Substitutions in a nanobody designed against a Halomonas GFA family protein

Target, a GFA family protein from Halomonas: MDKVTGSCLCGRVVYEVEGEYDSFVLCNCKRCQKGTGSSRAANIFFKEEKIKWVSGFDKINTYHHPNSLHRKTFCSVCGSGLPTSLEDFGLVFIPAGSIDSPINHSPSKELFADQRPEWVS

Starting nanobody: QVQLQESGGGLVQAGGSLRLSCAASGSTSQINGAGWYRQAPGKQREFVAISIYGVIRYAGSVKGRFTISRDNAKNTVYLQMNSLEPEDTAVYYCNVEMEYNLYWGQGTQVTVSA

Co-folded model of the target and the binder:
Amino acid sequence: MDKVTGSCLCGRVVYEVEGEYDSFVLCNCKRCQKGTGSSRAANIFFKEEKIKWVSGFDKINTYHHPNSLHRKTFCSVCGSGLPTSLEDFGLVFIPAGSIDSPINHSPSKELFADQRPEWVS
Amino acid sequence: QVQLQESGGGLVQAGGSLRLSCAASGSTSQINGAGWYRQAPGKQREFVAISIYGVIRYAGSVKGRFTISRDNAKNTVYLQMNSLEPEDTAVYYCNVEMEYNLYWGQGTQVTVSA
Repeated sequence: MDKVTGSCLCGRVVYEVEGEYDSFVLCNCKRCQKGTGSSRAANIFFKEEKIKWVSGFDKINTYHHPNSLHRKTFCSVCGSGLPTSLEDFGLVFIPAGSIDSPINHSPSKELFADQRPEWVS
Repeated sequence: QVQLQESGGGLVQAGGSLRLSCAASGSTSQINGAGWYRQAPGKQREFVAISIYGVIRYAGSVKGRFTISRDNAKNTVYLQMNSLEPEDTAVYYCNVEMEYNLYWGQGTQVTVSA
């Protein structure tokens, strides 16, 4: 069992996720680029767990992109990406940049490398 | 426009195997994600297997017996079903996420006789 703790930029939302580590994924697809405003998304996936919202639960919002499996959870005040639960599948994914605790894993998968923006060296 | 063609269903004796296929046509884009679902008579549609963000998950009732896989060259998703039981009888549906949209197959019947 691994445990991660994290927060949003403004500090209003604090979370804990404890569970079984699955993977650390870098995704270069265009949807991940738009969702992060960066070249790619970096997410850690945990199995069979729930997110514990330590504080700021009332400041959390989730966008469900129409006709897709894409979801984005974020702080409604500062916009920082936050963990999302995919309860039907027993998965939680955690934006790696939101994690405050030590990360004892390195990225294990890279997706859609052919979509990496040309401005990335 | 992306279209999904499901195949491989049918009648099989308990303990047998079937392989379902879900072929996507109408696009050369890579599949972003894929899943298999089933609906037995009188029950709600339930999750069976998913491949999303490079992560594979199975419903507990099929874990160890079913395997999701895909062939990217053919834009085809598979569900290998081994050690079938009568309780696996259902209409099986695939879905595929491609070009930022989720597409559903029409369903294929799987019947497992005792």

The site combined a hydrophobic surface on the target (Phe45, Leu86, Phe89, Leu91, Leu111 and Phe112) with a loop running from His65 to His70. Charged target residues, including Arg31, Lys47, Lys109 and Asp114, lay around them. Numbering is sequential along each chain and follows no antibody scheme.

Every structure and binding outcome here was computed, and none was measured. Each candidate was made from the reference, meaning the best design up to that point, and compared with it. Substitutions always refer to the nanobody.

The first candidate was Q30L/I50D. Gln30 in CDR1 had rested against target Phe112, and Ile50 in CDR2 against target Phe89. The variant was predicted to bind far less tightly than the reference. No reliable pose emerged, so its contacts could not be read. A plausible cause was the cost of burying a charged aspartate against an aromatic ring.

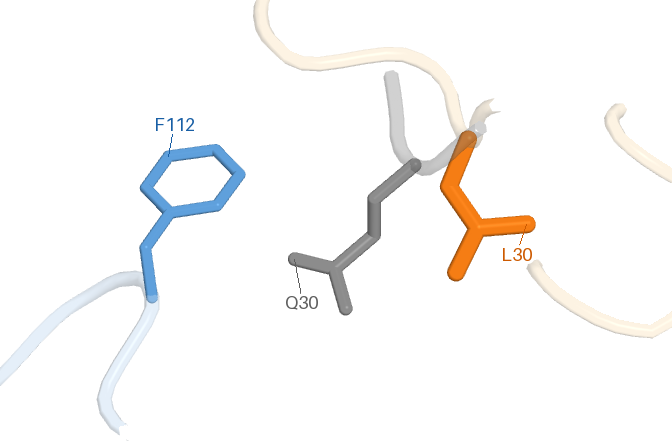
Q30L beside target Phe112, with the old side chain gray, the new one orange and target residues blue, as in all the close-ups. Throughout, dashed lines are the polar contacts of just the one model drawn; some don't hold up in repeat predictions, and the text doesn't count them.

In R57H/L102I, the CDR2 arginine had touched target Lys47 and Leu91, formed a salt bridge with Glu48 and hydrogen-bonded to the Phe89 backbone. Leu102 in CDR3 had lain against target Asn67 and Leu69, pairing backbones with Asn67. The result was a large loss in predicted affinity, and the complex could not be modelled with confidence. Histidine may have lacked arginine's reach, or isoleucine's branching may have disturbed the backbone pairing.

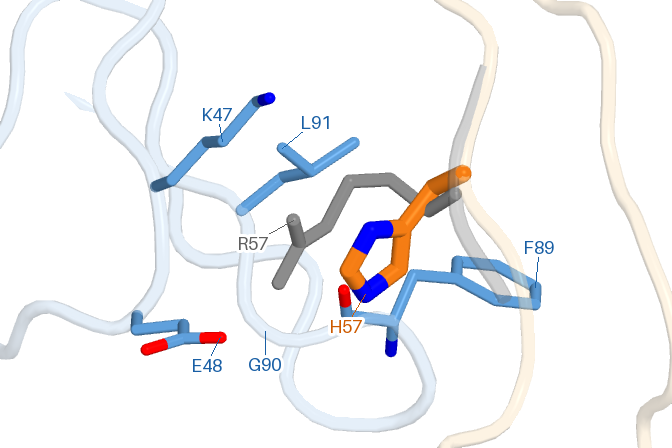
R57H with target Lys47, Glu48, Phe89 and Leu91.

Next came I31L/G54Q/V55K/L102Y. Ile31 had grazed target Phe112, the Gly54 backbone had hydrogen-bonded to target Lys109, Val55 had sat on target Phe45 and Leu91, and Leu102 had lain along the Asn67 loop. The computed verdict was severe impairment, with no dependable pose. Among several possible causes, Lys55 would have brought a positive charge onto a hydrophobic patch near target Lys109.

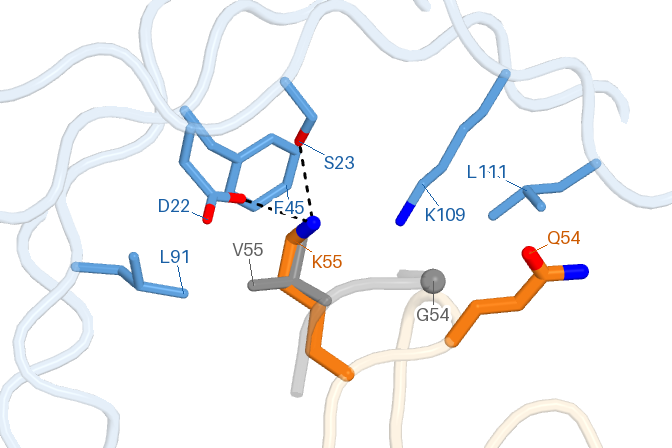
V55K and G54Q with target Phe45, Leu91 and Lys109.

I50W/L102Y put large aromatics where Ile50 had met target Phe89 and Leu102 had met target Asn67 and Leu69. Predicted binding was much lower, and the placement of the nanobody was uncertain. Either ring may have been too bulky for a space that had held an aliphatic side chain.

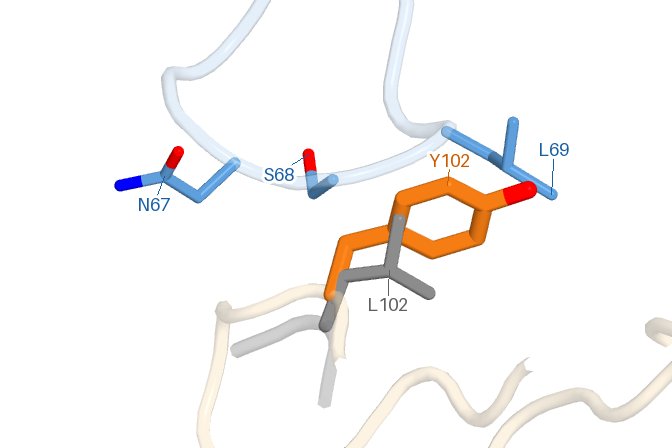
L102Y with target Asn67, Ser68 and Leu69.

G33S/Y100L changed a glycine with no consistent target contact and a CDR3 tyrosine that had leaned on target Lys30 and Arg31, hydrogen-bonding to the Lys30 backbone. This was a predicted improvement, and it became the reference. Ser33 just reached target Leu69, while Leu100 kept the Arg31 contact and gave up Lys30. The tyrosine's hydrogen bond thus seemed dispensable. Leucine may have fitted Arg31's aliphatic stem better, or serine may have steadied its own loop.

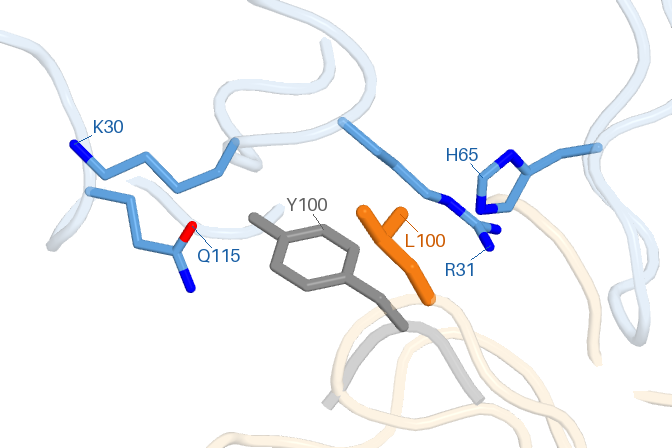
Y100L with target Lys30, Arg31 and His65.

N32D/V55I started from this new reference, in which Asn32 touched target Arg31 and Phe112, and Val55 touched target Asp22, Phe45 and Leu91. The variant showed parity in predicted affinity and was not carried forward. Asp32 formed a salt bridge with Arg31 but left Phe112, and Ile55 kept Phe45 and Leu91 but left Asp22. Elsewhere, nanobody Tyr53 reached target Leu86, while nanobody Glu97 stopped resting on target Leu69. The gains and losses apparently cancelled.

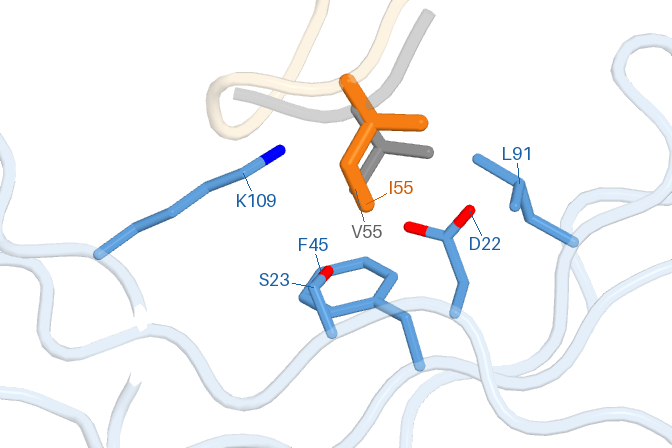
V55I with target Asp22, Phe45 and Leu91.

S33I/E97N replaced the serine near target Leu69 and a CDR3 glutamate that had touched target Arg31, Ser68 and Leu69, with a salt bridge to Arg31 and a hydrogen bond to the Leu69 backbone. The variant was predicted to bind less tightly. Asn97 kept the hydrogen bond but lost the salt bridge. Ile33 settled on Leu69, while nanobody Ile52 lost that contact and Asn101 lost its hydrogen bond to target Asn67. Both the missing charge and crowding around Leu69 could have contributed.

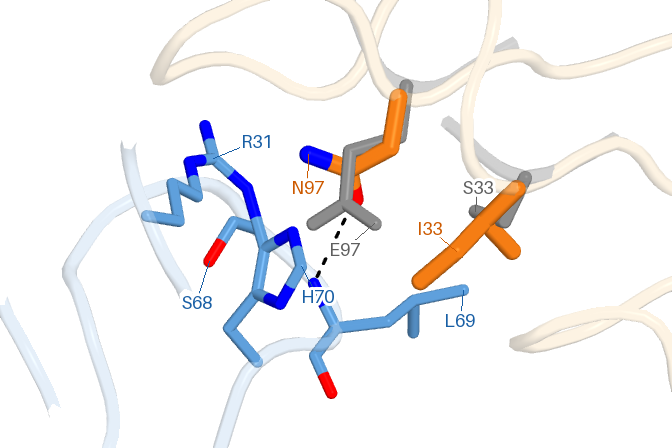
E97N and S33I with target Arg31, Ser68 and Leu69.

In G54W/L102R, both old residues had used their backbones for hydrogen bonds, Gly54 to target Lys109 and Leu102 to target Asn67. Leu102 had also touched target Leu69. Predicted affinity fell steeply, and no convincing complex formed. Glycine takes little room and allows backbone angles that other residues resist, so tryptophan could have failed on either count, though arginine may have shared the blame.

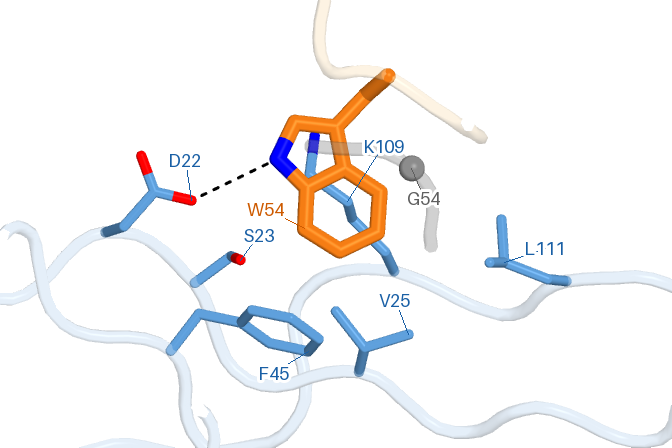
G54W with target Phe45, Lys109 and Leu111.

Y53R/L100I altered Tyr53, which had rested on target Phe45, and Leu100, which had rested on target Arg31. The computed verdict was impairment. Both contacts survived, and Arg53 added a hydrogen bond to target His70, but its positive charge came close to Arg31. That repulsion, along with the loss of an aromatic partner for Phe45, probably outweighed the new bond.

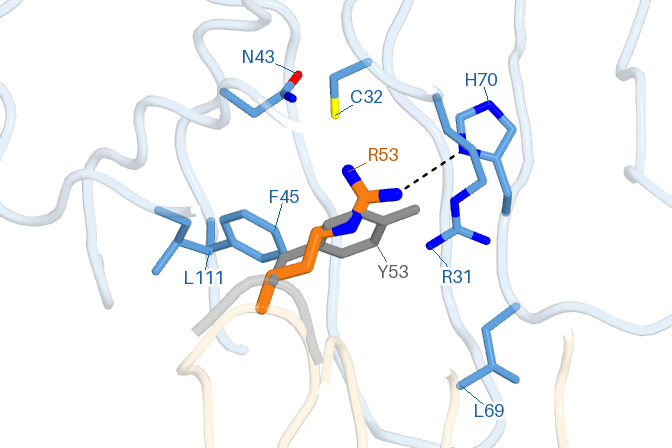
Y53R with target Arg31, Phe45 and His70.

I52L/G54H changed Ile52, which had packed against target Leu69, and the glycine bonded to target Lys109. Modelled binding was much lower. Leu52 only skimmed target Phe45, Leu69, Leu86 and Leu91. His54 touched Lys109 and hydrogen-bonded to target Ser23, but the backbone bond to Lys109 was gone, and nanobody Tyr53 moved from Phe45 to target Leu111 and Phe112. CDR2 appeared to have shifted out of its seat, which the new contacts did not make up for.

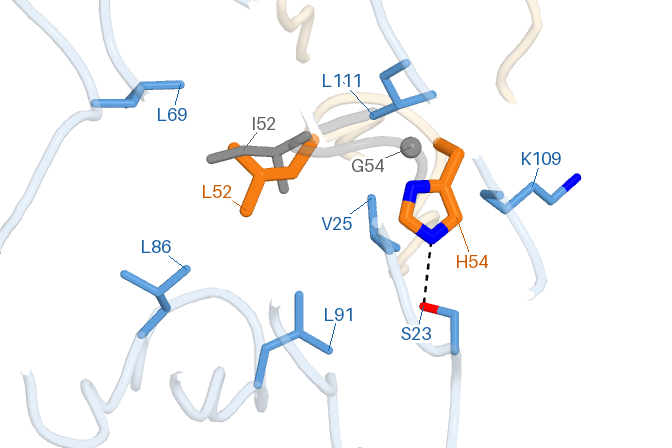
G54H and I52L with target Ser23, Leu69, Leu91 and Lys109.

I50M/I52L/G54L/N101A replaced the nanobody's partners for target Phe89, Leu69, Lys109 and Asn67, respectively. It was a major predicted setback and yielded no trustworthy pose. The individual effects could not be separated, but the result fitted the idea that CDR2 needed a particular shape as well as hydrophobicity.

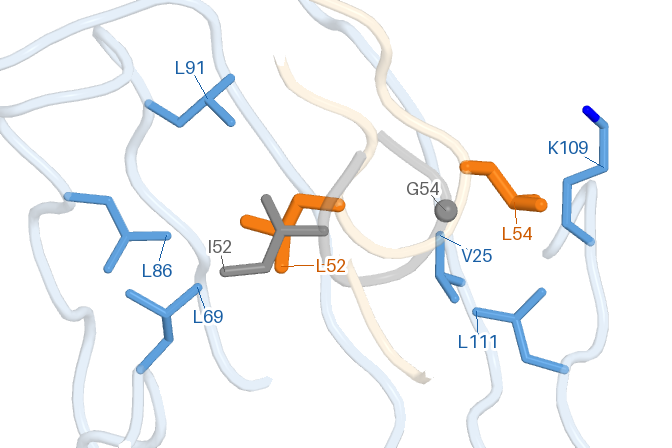
G54L and I52L with target Leu69, Leu91 and Lys109.

I50M/L100E/N101T/L102M changed the contact with target Phe89 and the CDR3 stretch in which Leu100 met target Arg31, Asn101 hydrogen-bonded to target Asn67, and Leu102 met Asn67 and Leu69. The variant lost predicted affinity relative to the reference. Met50 touched Phe89 and Leu69, Glu100 hydrogen-bonded to target His65, and Met102 kept the backbone pairing while lying along target Asn67, Ser68 and Leu69. However, Thr101 hardly reached Asn67, and position 102 lost its other hydrogen bond to that residue. A looser hold on Asn67 may explain the decline.

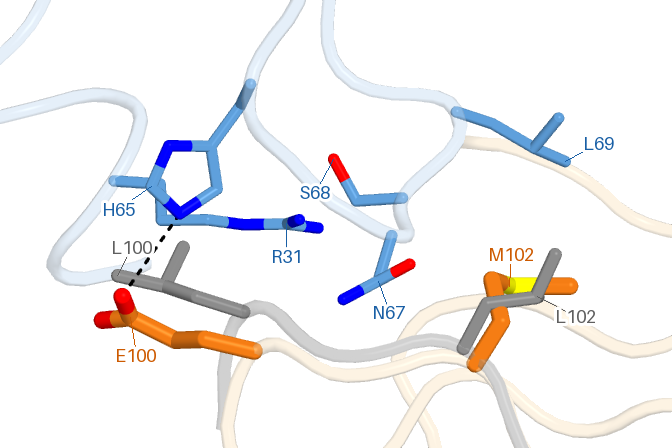
L102M and L100E with target Arg31, His65, Asn67 and Leu69.

In I31L/I52V/G54N/R57L, Ile31 had brushed target Phe112, Ile52 had met target Leu69, Gly54 had bonded to target Lys109, and Arg57 had bonded to target Glu48 and the Phe89 backbone. The variant was expected to bind far less tightly, and its pose was unresolved. Leucine could not supply arginine's polar bonds, and the shorter valine or the loss of glycine may have added to the damage.

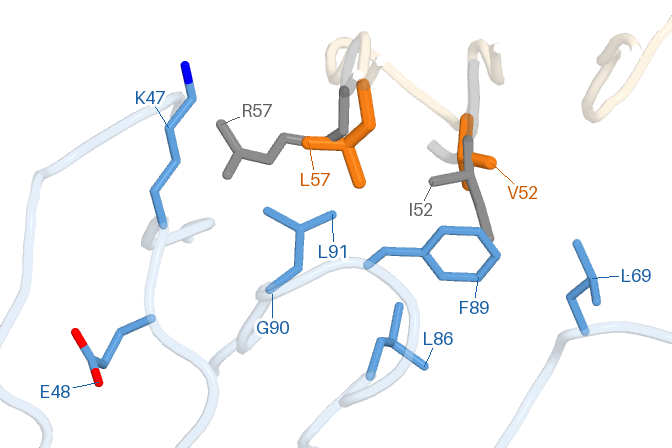
R57L and I52V with target Glu48, Leu69, Phe89 and Leu91.

Q30E/I31L/N32D/L102Q changed the CDR1 stretch facing target Phe112, where Asn32 also touched target Arg31, and the leucine beside target Asn67 and Leu69. It brought a gain in predicted affinity and became the reference. Glu30 stayed on Phe112 despite the like charge of target Asp114 nearby, and Leu31 remained peripheral. Asp32 formed a salt bridge with Arg31, while nanobody Glu97 lost its own, along with its packing on Leu69, and gained a hydrogen bond to target Ser68. Gln102 kept the backbone bonds to Asn67 and lay against Asn67, Ser68 and Leu69, and nanobody Leu100 reached target His65 and His70. Since N32D had earlier been part of a neutral pair, a closer fit of CDR3 along this loop was a likely contributor, though no substitution was tested alone.

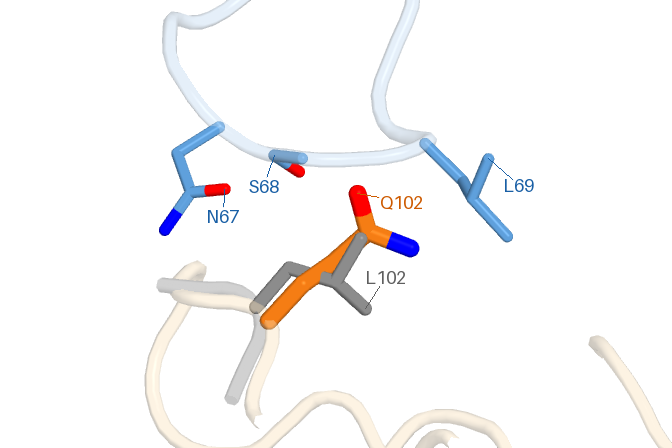
L102Q with target Asn67, Ser68 and Leu69.

E30D/D32W/Y53V/L100Q was built on that design. Glu30 had touched target Phe112, Asp32 had paired with target Arg31, Tyr53 had covered target Phe45, and Leu100 had met Arg31, His65 and His70. The computed verdict was impairment. Asp30 added a hydrogen bond to target Gln115, Trp32 lay against Arg31, Leu69 and His70, and nanobody Glu97 regained its salt bridge. Yet Val53 and Gln100 made only glancing contacts, and nanobody Asn101 and Gln102 lost their hydrogen bonds to target Asn67. The added bulk at position 32 evidently did not compensate for looser packing and the release of Asn67.

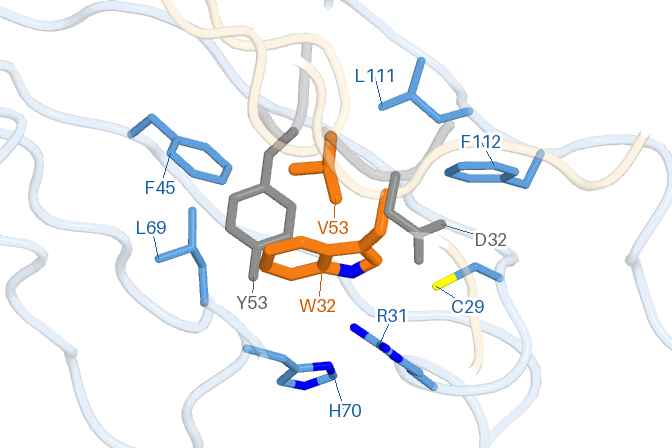
Y53V and D32W with target Arg31, Phe45, Leu69 and His70.

In I50V/R57Y/L100Y/Q102N, Ile50 and Arg57 had both engaged target Phe89, Leu100 had touched target Arg31, His65 and His70, and Gln102 had followed the Asn67 loop. Predicted binding was much lower, with no credible pose. Tyrosine at position 100 had allowed a pose in the starting design, which cast more suspicion on the changes around Phe89 and the shortened side chain at 102.

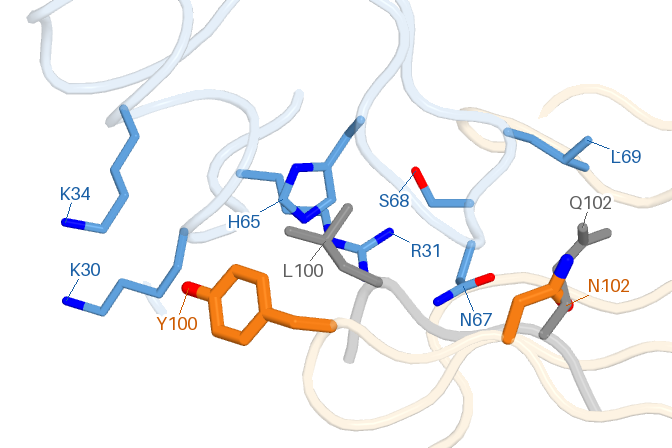
L100Y and Q102N with target Arg31, His65, Asn67 and Leu69.

I50T/L100V put smaller residues in place of Ile50, on target Phe89, and Leu100, on target Arg31, His65 and His70. This was a large predicted setback, and the model could not place the nanobody securely. Both side chains may have been too short to maintain the packing, and threonine also brought a hydroxyl to a nonpolar contact.

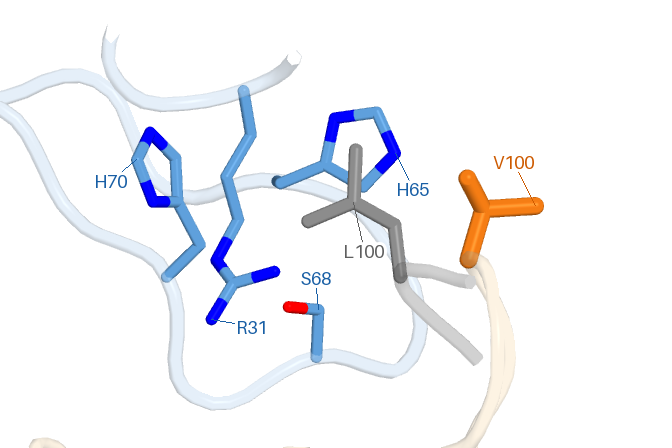
L100V with target Arg31, His65 and His70.

The best design overall carried Q30E/I31L/N32D/G33S/Y100L/L102Q. It was predicted to bind far better than the starting nanobody, although its modelled interface was only moderately certain.

Final nanobody: QVQLQESGGGLVQAGGSLRLSCAASGSTSELDSAGWYRQAPGKQREFVAISIYGVIRYAGSVKGRFTISRDNAKNTVYLQMNSLEPEDTAVYYCNVEMELNQYWGQGTQVTVSA

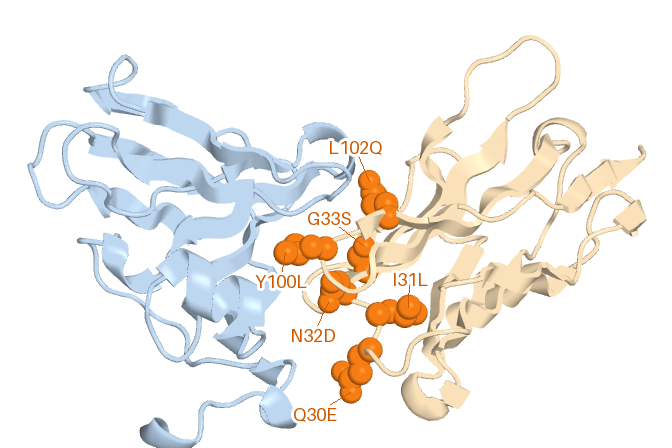
The whole final complex, with the target pale blue, the nanobody pale orange and the side chains that differ from the start as orange spheres.

Because substitutions always came in groups, the preferences of single positions remained inferences. On the target's hydrophobic surface, the predictions favored keeping the original nanobody residues: Phe47 and Ile50 against target Phe89, Ile52 against Leu69, aromatic Tyr53 against Phe45, and valine at 55, with isoleucine tolerated, against Phe45 and Leu91. They also favored glycine at 54, whose backbone bonded to target Lys109, and arginine at 57, which reached the target's Phe89 backbone. Every candidate that changed position 50, 52, 53, 54 or 57 fared worse.

Along the target's His65 to His70 loop, the predictions favored Glu97 and Asn101 for hydrogen bonding, leucine at 100 for packing, and glutamine at 102 with its backbone paired to target Asn67. An acidic partner for target Arg31, at nanobody position 32 or 97, was present in every reference. They argued against any side chain at 54, charge at 50 or 55, positive charge near target Arg31, aromatic bulk at 50 or 102, and new contacts gained at the expense of the hydrogen bonds to target Asn67.